Designing a minibinder against biphenyl-2,3-diol 1,2-dioxygenase 3

A tryptophan on a target helix, surrounded by greasy side chains, marks this site on biphenyl-2,3-diol 1,2-dioxygenase 3 from Mycosphaerellaceae. All structures and outcomes here are a model's predictions, plausible but unverified by experiment.

Target sequence: MTLTNGTTSKVLSPSNLAHIVIRTSNLPKMVSYYQNFLGAHTAYENEMLAFLAYDDEHHRIALLNIPGLEKNDEKHCGLEHIAFSFDTLRDLCTAYEQRQALGITPGWCVNHGPTTSLYYRDPDGNQIETQVDNFETAEEATAFMNSPELRRILSVWILIRRSFANVWKVGRMRG

Starting binder, 77 residues: SKEKEKLKKEIRKKYDKWMKKMAKKGYVYLNQVPFNAQYNWVKDVLESVPPEKRELAFDALDEIFEEVAKEIAKELQ

Backbone model:
Amino acid sequence: MTLTNGTTSKVLSPSNLAHIVIRTSNLPKMVSYYQNFLGAHTAYENEMLAFLAYDDEHHRIALLNIPGLEKNDEKHCGLEHIAFSFDTLRDLCTAYEQRQALGITPGWCVNHGPTTSLYYRDPDGNQIETQVDNFETAEEATAFMNSPELRRILSVWILIRRSFANVWKVGRMRG
Amino acid sequence: SKEKEKLKKEIRKKYDKWMKKMAKKGYVYLNQVPFNAQYNWVKDVLESVPPEKRELAFDALDEIFEEVAKEIAKELQ
């Protein structure tokens, strides 16, 4: 808390989320899952914990091995899910294809309008979201959401078509 | 374009067959089908077409989906 003389300043916001820590009773299975899920590597591991990373940070995921834990259920207060962002719909879909090839499939895949989101569960039942912003601005998202009914029925096709347009564009221009 | 119409007929047959499978899973209308299932089907269709014909396949898919959307809108009236 930053205090000033007679006034209260807004607390300085952190620059980023450094990492998360997950408890598990099956460390080998959870390490393997997150290595595959995120394209991550293990920065450190022993019989009690593992640190996994996929970017320049030392670790983004820590897994703590605690024997005897039950799988996560939705009967208790706690974290609903964690979400990982991708820069483009193409990237989200590429990762989805790579995960599917490894037998990792999402349980719920939805276009929320402003975002496209794929929801997975890890081996312990923790929910994970991967997502992308469908539009660069809120104004663009709003315009799309308020489109005529026919365009709303086609909303997923429009996004998918856009995702493929620049990757697969070669043949028509040649006749 | 004659090439597009031939390709569109082929793709429409694949669409109808695919939607029958989706209907068995409880997805009656295209817009009820989950994002990943629509994505996978479109990807499979485009990969089945030579690269030089893929933009034509996009045009055919646009027409097919618009026709289907009109049918859905009419049914929901």

The binder meets the site mainly through its second and third helices. Each candidate is made from, and compared with, the working design, the best so far. Mutated residues are the binder's, and the partners they touch are the target's.

1. Pro51Ala and Arg54Val both lie in helix 3, where Pro51 has no lasting partner and Arg54 rests on Trp168. What do they do to the interaction? Prediction: they tighten it greatly, and both enter the working design. Val54 still meets Trp168, and Ala51 stays clear of the target. Valine may suit the indole ring, or alanine the helix, but their effects cannot be separated.

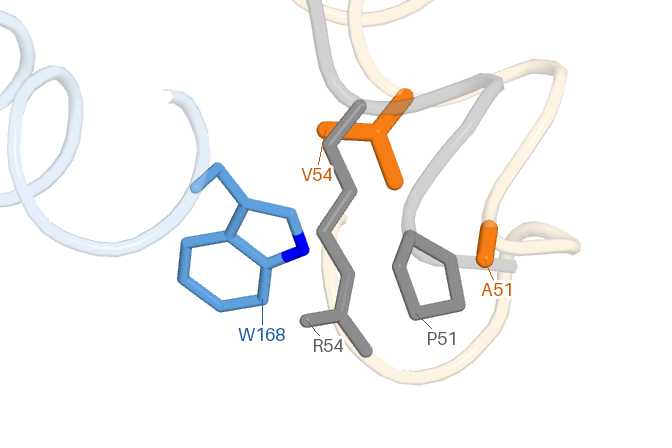
Arg54Val and Pro51Ala near Trp168, with old side chains gray, new ones orange and target residues blue. Throughout, dashed lines are the polar contacts of just the one model drawn; the text goes by what most predictions agree on, which may be fewer bonds.

2. Phe35, in helix 2, nestles among Leu89, Cys93, Cys109, Thr116, Val156 and Ile160, with a backbone hydrogen bond to Cys109. Phe58, in helix 3, touches Trp157, Arg161, Phe164 and Trp168. Is binding lower or higher after Phe35Asp with Phe58Leu? Prediction: much lower. No reliable pose emerges. Burying a charge in a greasy pocket is probably costly, though either mutation could be responsible.

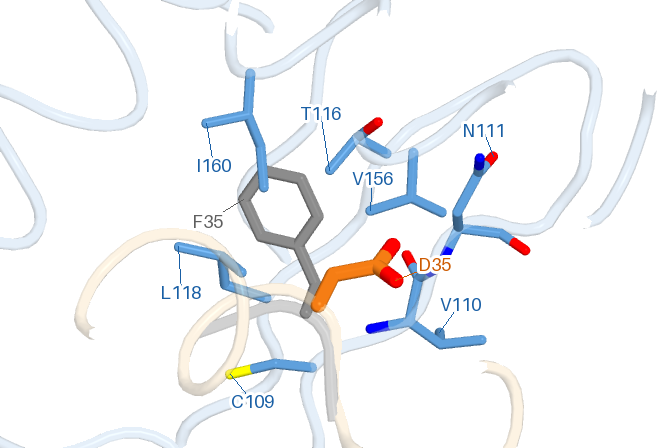
Phe35Asp, overlaid on the earlier pose, near Cys109, Thr116, Val156 and Ile160.

3. Lys43, in helix 2, forms a salt bridge with Glu97 and leans on Phe164. Does Lys43Arg leave binding unchanged? Prediction: no, it goes down. Arginine keeps the bridge and the Phe164 contact but no longer packs against Glu97, so its broad tip may fit less neatly.

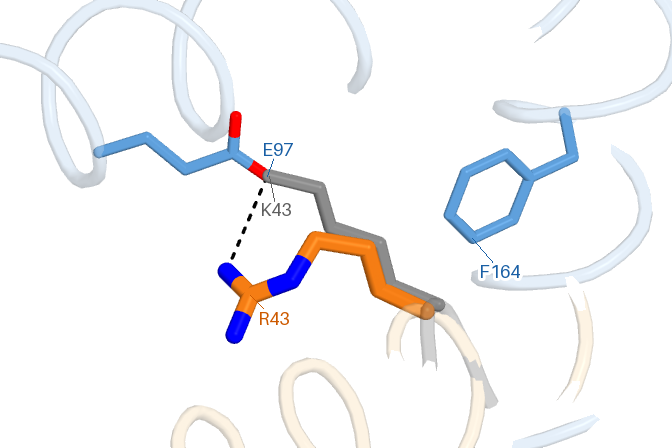
Lys43Arg beside Glu97 and Phe164.

4. Tyr39, a helical turn beyond pocket-filling Phe35, hydrogen-bonds to Arg90 and Glu97 and lies against Cys93, Tyr96, Ile160 and Phe164. In which direction does Phe35Val with Tyr39Leu push binding? Prediction: sharply downward. The binder has no dependable placement, perhaps because smaller side chains underfill the space both rings occupied.

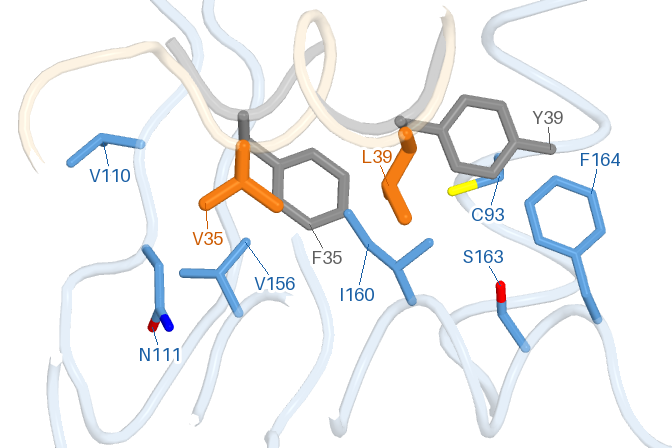
Phe35Val and Tyr39Leu, overlaid on the earlier pose, near Cys93, Val156, Ile160 and Phe164.

5. Tyr39Lys replaces the ring that reaches Arg90 and Glu97 with a flexible, positive chain. What happens to the interaction? Prediction: it loosens greatly, leaving the pose uncertain. Lysine could in principle pair with Glu97, but probably cannot cover the greasy surface as a ring does.

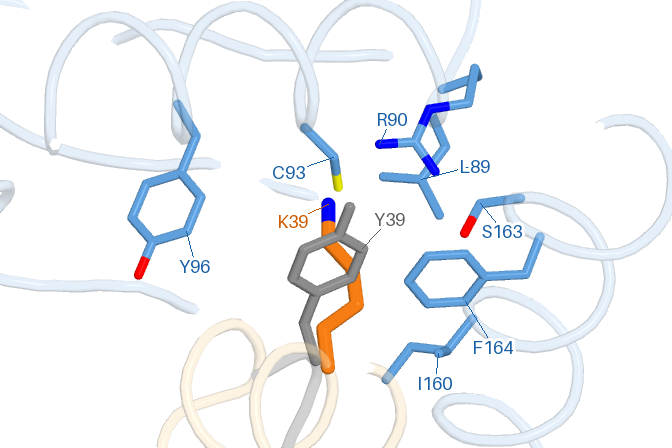
Tyr39Lys, overlaid on the earlier pose, near Arg90, Cys93, Tyr96 and Phe164.

6. Tyr39Leu now comes alone, replacing the tyrosine against Tyr96 and Phe164. Is binding lower or higher? Prediction: far lower, with no trustworthy pose. This mutation could by itself account for candidate 4. Greasiness seems insufficient without tyrosine's shape and hydroxyl.

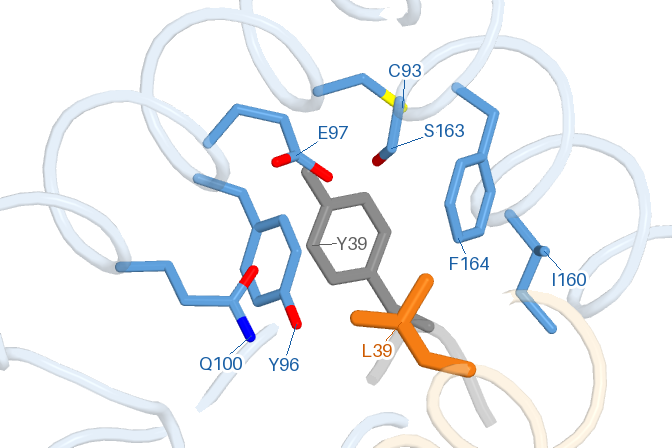
Tyr39Leu near Cys93, Tyr96, Glu97 and Phe164.

7. Phe58Leu, also alone, removes the ring touching Trp157, Arg161, Phe164 and Trp168. Does it leave binding unchanged? Prediction: no, it drops steeply. Leucine retains only Arg161. The binder's Asp59 gains a salt bridge to that arginine, which apparently cannot repay the lost aromatic packing.

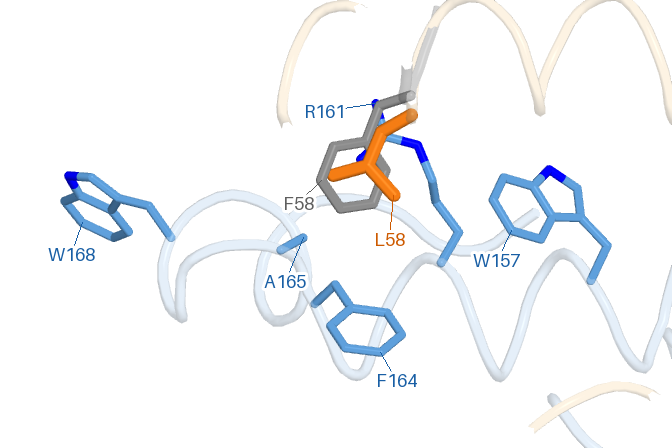
Phe58Leu among Trp157, Arg161, Phe164 and Trp168.

8. Lys70, late in helix 3, lies against Leu150. Which way does Lys70Phe push binding? Prediction: strongly downward. The ring only grazes Leu150. Lysine's flexible stem may follow this surface better, though so small a contact change hardly explains the size of the drop.

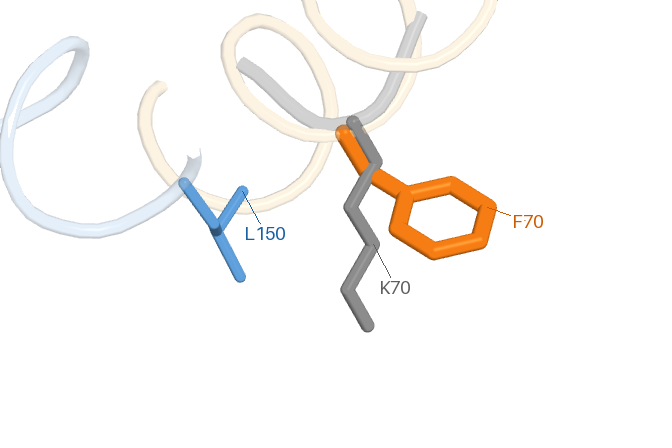
Lys70Phe beside Leu150.

9. Asn36, in helix 2, touches Tyr96 and Cys109, while Ala69, in helix 3, touches Ile153. What does Asn36Met with Ala69Ile do to the interaction? Prediction: it loosens it severely. No convincing arrangement is found. Both replacements are larger, and either might crowd its neighbors.

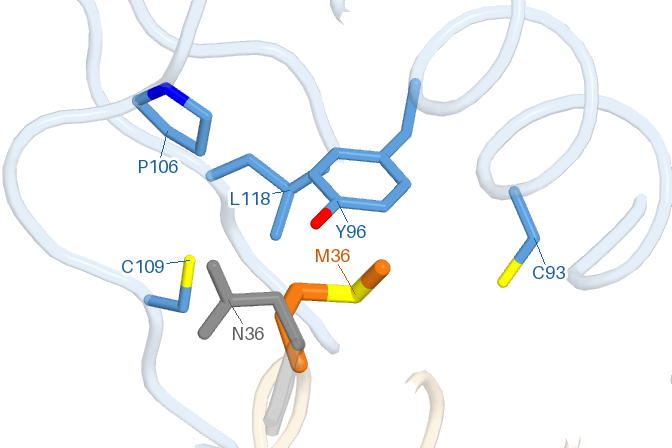
Asn36Met near Tyr96, Pro106 and Cys109.

10. Val42, in helix 2, sits against Trp157, Ile160 and Phe164, and Ala69 against Ile153. Is binding lower or higher after Val42Leu with Ala69Leu? Prediction: much lower, without a settled pose. Enlarging position 69 again accompanies a loss, which suggests limited room, but Leu42 could equally be the cause.

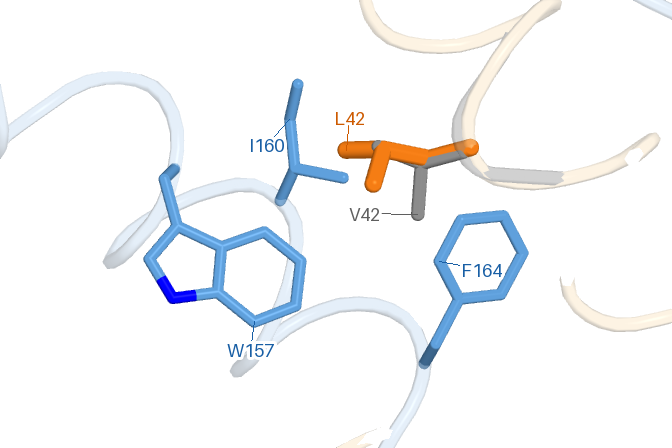
Val42Leu, overlaid on the earlier pose, near Trp157, Ile160 and Phe164.

11. Tyr39Glu puts an acid where tyrosine hydrogen-bonds to Arg90 and Glu97. Does it leave binding unchanged? Prediction: no, it falls heavily, and the pose is unreliable. Glu97 may repel the acid, but since positive and neutral replacements also fare poorly, losing the tyrosine itself is the simpler explanation.

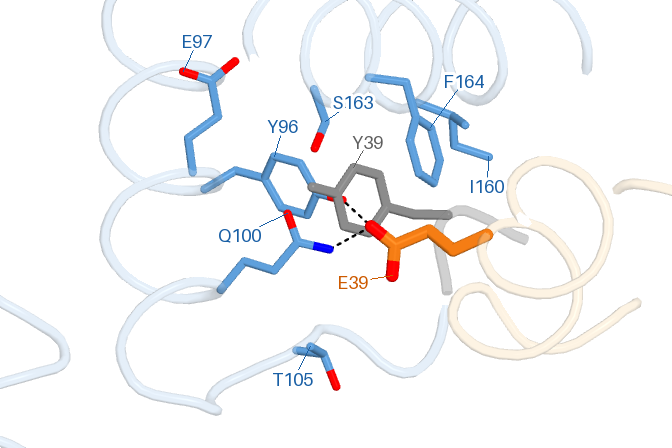
Tyr39Glu near Tyr96, Glu97, Ile160 and Phe164.

12. Gln38, in helix 2, touches Val156, and Lys43 pairs with Glu97. In which direction does Gln38Leu with Lys43Met push binding? Prediction: far downward. The model cannot place the binder with confidence. Methionine cannot form the salt bridge, a plausible cost, but leucine's share is unknown.

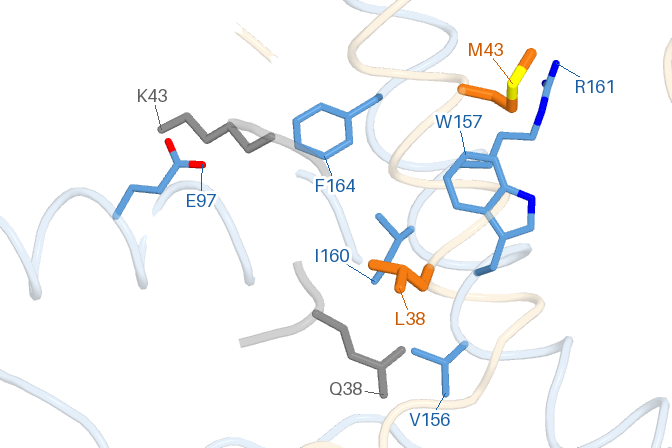
Lys43Met and Gln38Leu, overlaid on the earlier pose, near Glu97, Val156 and Phe164.

13. Val42 and helix 3's Asp62 both touch Trp157. Asp62 also hydrogen-bonds to it and forms a salt bridge with Arg161. What does Val42Ile with Asp62Val do to the interaction? Prediction: it weakens it greatly, and no clear pose remains. Valine can make neither polar link, and isoleucine may add crowding.

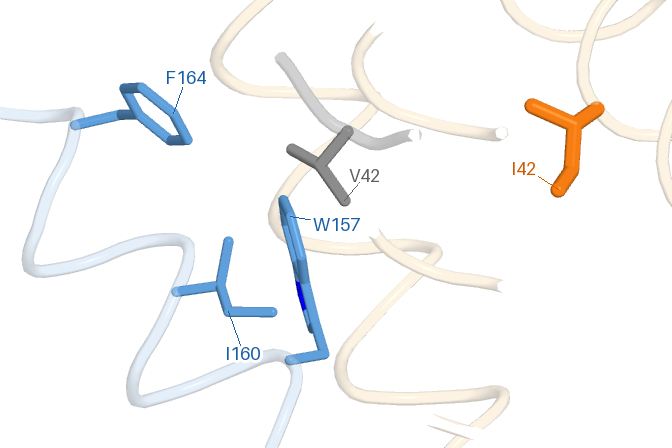
Val42Ile, overlaid on the earlier pose, near Trp157, Ile160 and Phe164.

14. Lys43 bridges to Glu97, while Phe58 packs into the aromatic cluster around Phe164. Is binding lower or higher after Lys43Ile with Phe58Tyr? Prediction: far lower. Tyr58 keeps the ring's contacts and adds hydrogen bonds to the backbone of Arg161 and Ala165. Ile43 touches only Phe164, and the binder's Tyr39 loses its bond to Arg90. These polar losses may outweigh the gains, though neither mutation is tested alone.

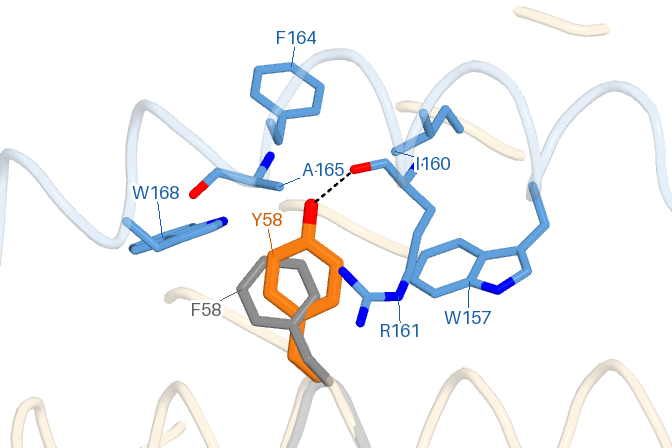
Phe58Tyr among Trp157, Arg161, Phe164, Ala165 and Trp168.

15. Gln38Val shortens the polar side chain resting on Val156. Does it leave binding unchanged? Prediction: no, it goes up, and the mutation joins the working design. Valine reaches both Val156 and Ile160, and the binder's Ala73 now meets Leu150. A compact, nonpolar group probably suits this greasy patch better than an amide.

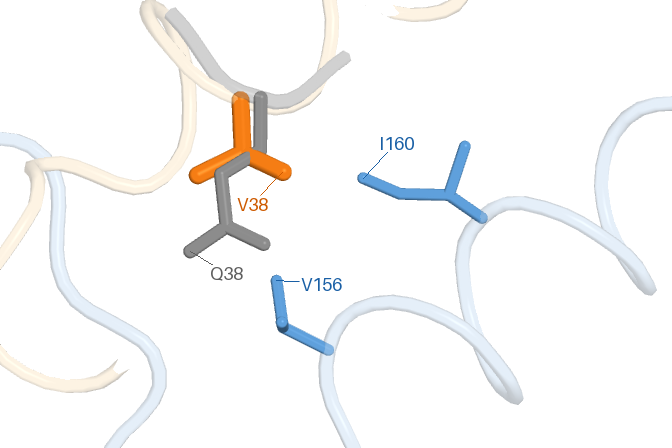
Gln38Val beside Val156 and Ile160.

16. Tyr39 bonds to Arg90 and Glu97 through its hydroxyl, and Val54 touches Trp168. Which way does Tyr39Phe with Val54His push binding? Prediction: steeply downward, with no credible pose. A ring alone may not suffice at position 39, but histidine beside Trp168 could also be at fault.

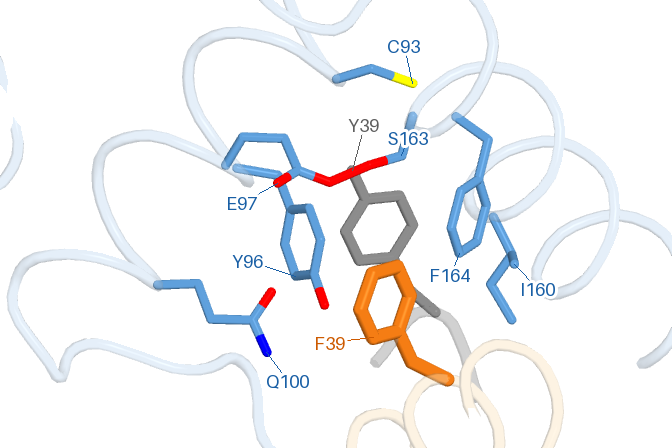
Tyr39Phe near Cys93, Tyr96, Glu97 and Phe164.

17. Asn40, in helix 2, lies against Tyr96 and hydrogen-bonds to it. What does Asn40Gly do to the interaction? Prediction: it loosens it drastically, leaving the placement in doubt. Glycine offers no side chain to Tyr96 and may also destabilize the helix.

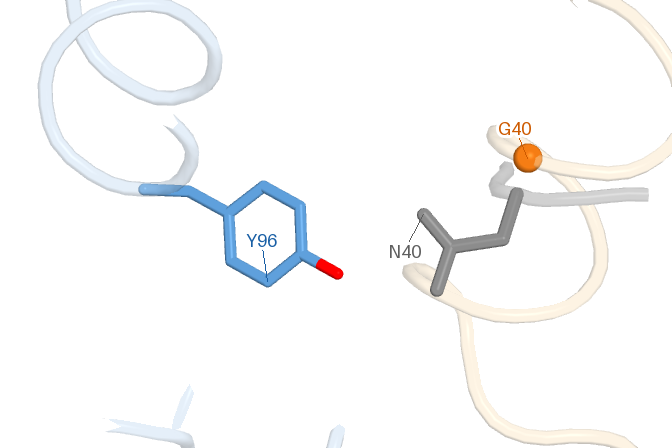
Asn40Gly beside Tyr96.

18. In helix 3, Leu61 packs against Trp157 and Glu66 just brushes Leu154. Is binding lower or higher after Leu61Ile with Glu66Arg? Prediction: much lower, with no well-defined pose. Isoleucine's branching may disturb the packing, or the reversed charge may be unwelcome near Arg151. The contacts do not settle this.

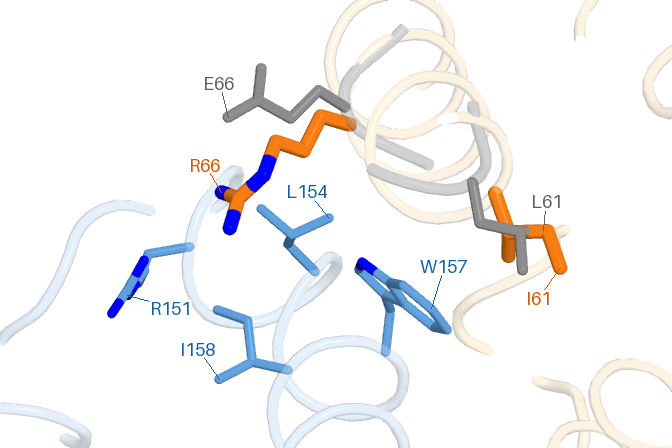
Glu66Arg and Leu61Ile, overlaid on the earlier pose, near Arg151, Leu154 and Trp157.

The best design overall is candidate 15, carrying Gln38Val, Pro51Ala and Arg54Val. It is predicted to bind far better than the starting design, through a confidently modelled interface.

Final sequence: SKEKEKLKKEIRKKYDKWMKKMAKKGYVYLNQVPFNAVYNWVKDVLESVPAEKVELAFDALDEIFEEVAKEIAKELQ

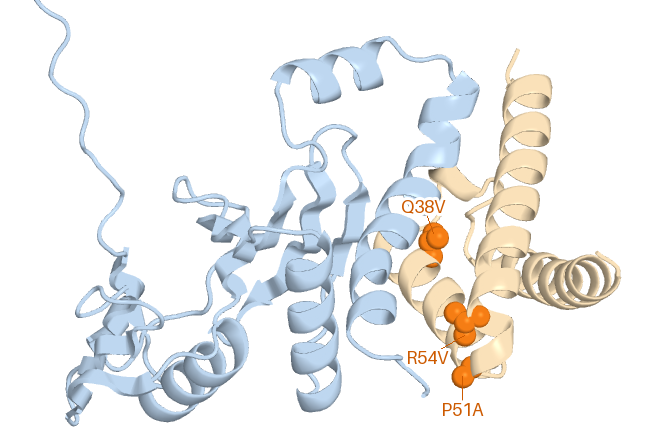
The final complex, with the target pale blue, the binder pale orange and side chains that differ from the start as orange spheres.

The predictions favor a binder built on aromatic anchors: tyrosine at 39, packing and hydrogen-bonding near Tyr96 and Glu97, and phenylalanine at 58, among Trp157, Phe164 and Trp168. Phenylalanine at 35 fills the pocket by Cys109, although it is never varied alone. Around these, the model prefers valine at 38 against Val156 and Ile160, lysine at 43 for Glu97, asparagine at 40 for Tyr96 and lysine at 70 over Leu150.

Paired mutations give more tentative support to alanine at 51 with valine at 54, aspartate at 62 for Trp157 and Arg161, and keeping the binder's Asn36, Val42, Leu61 and Ala69. The predictions argue against replacing anchor rings with aliphatic or charged side chains, giving up salt bridges and hydrogen bonds, and adding bulk where small residues already touch the target.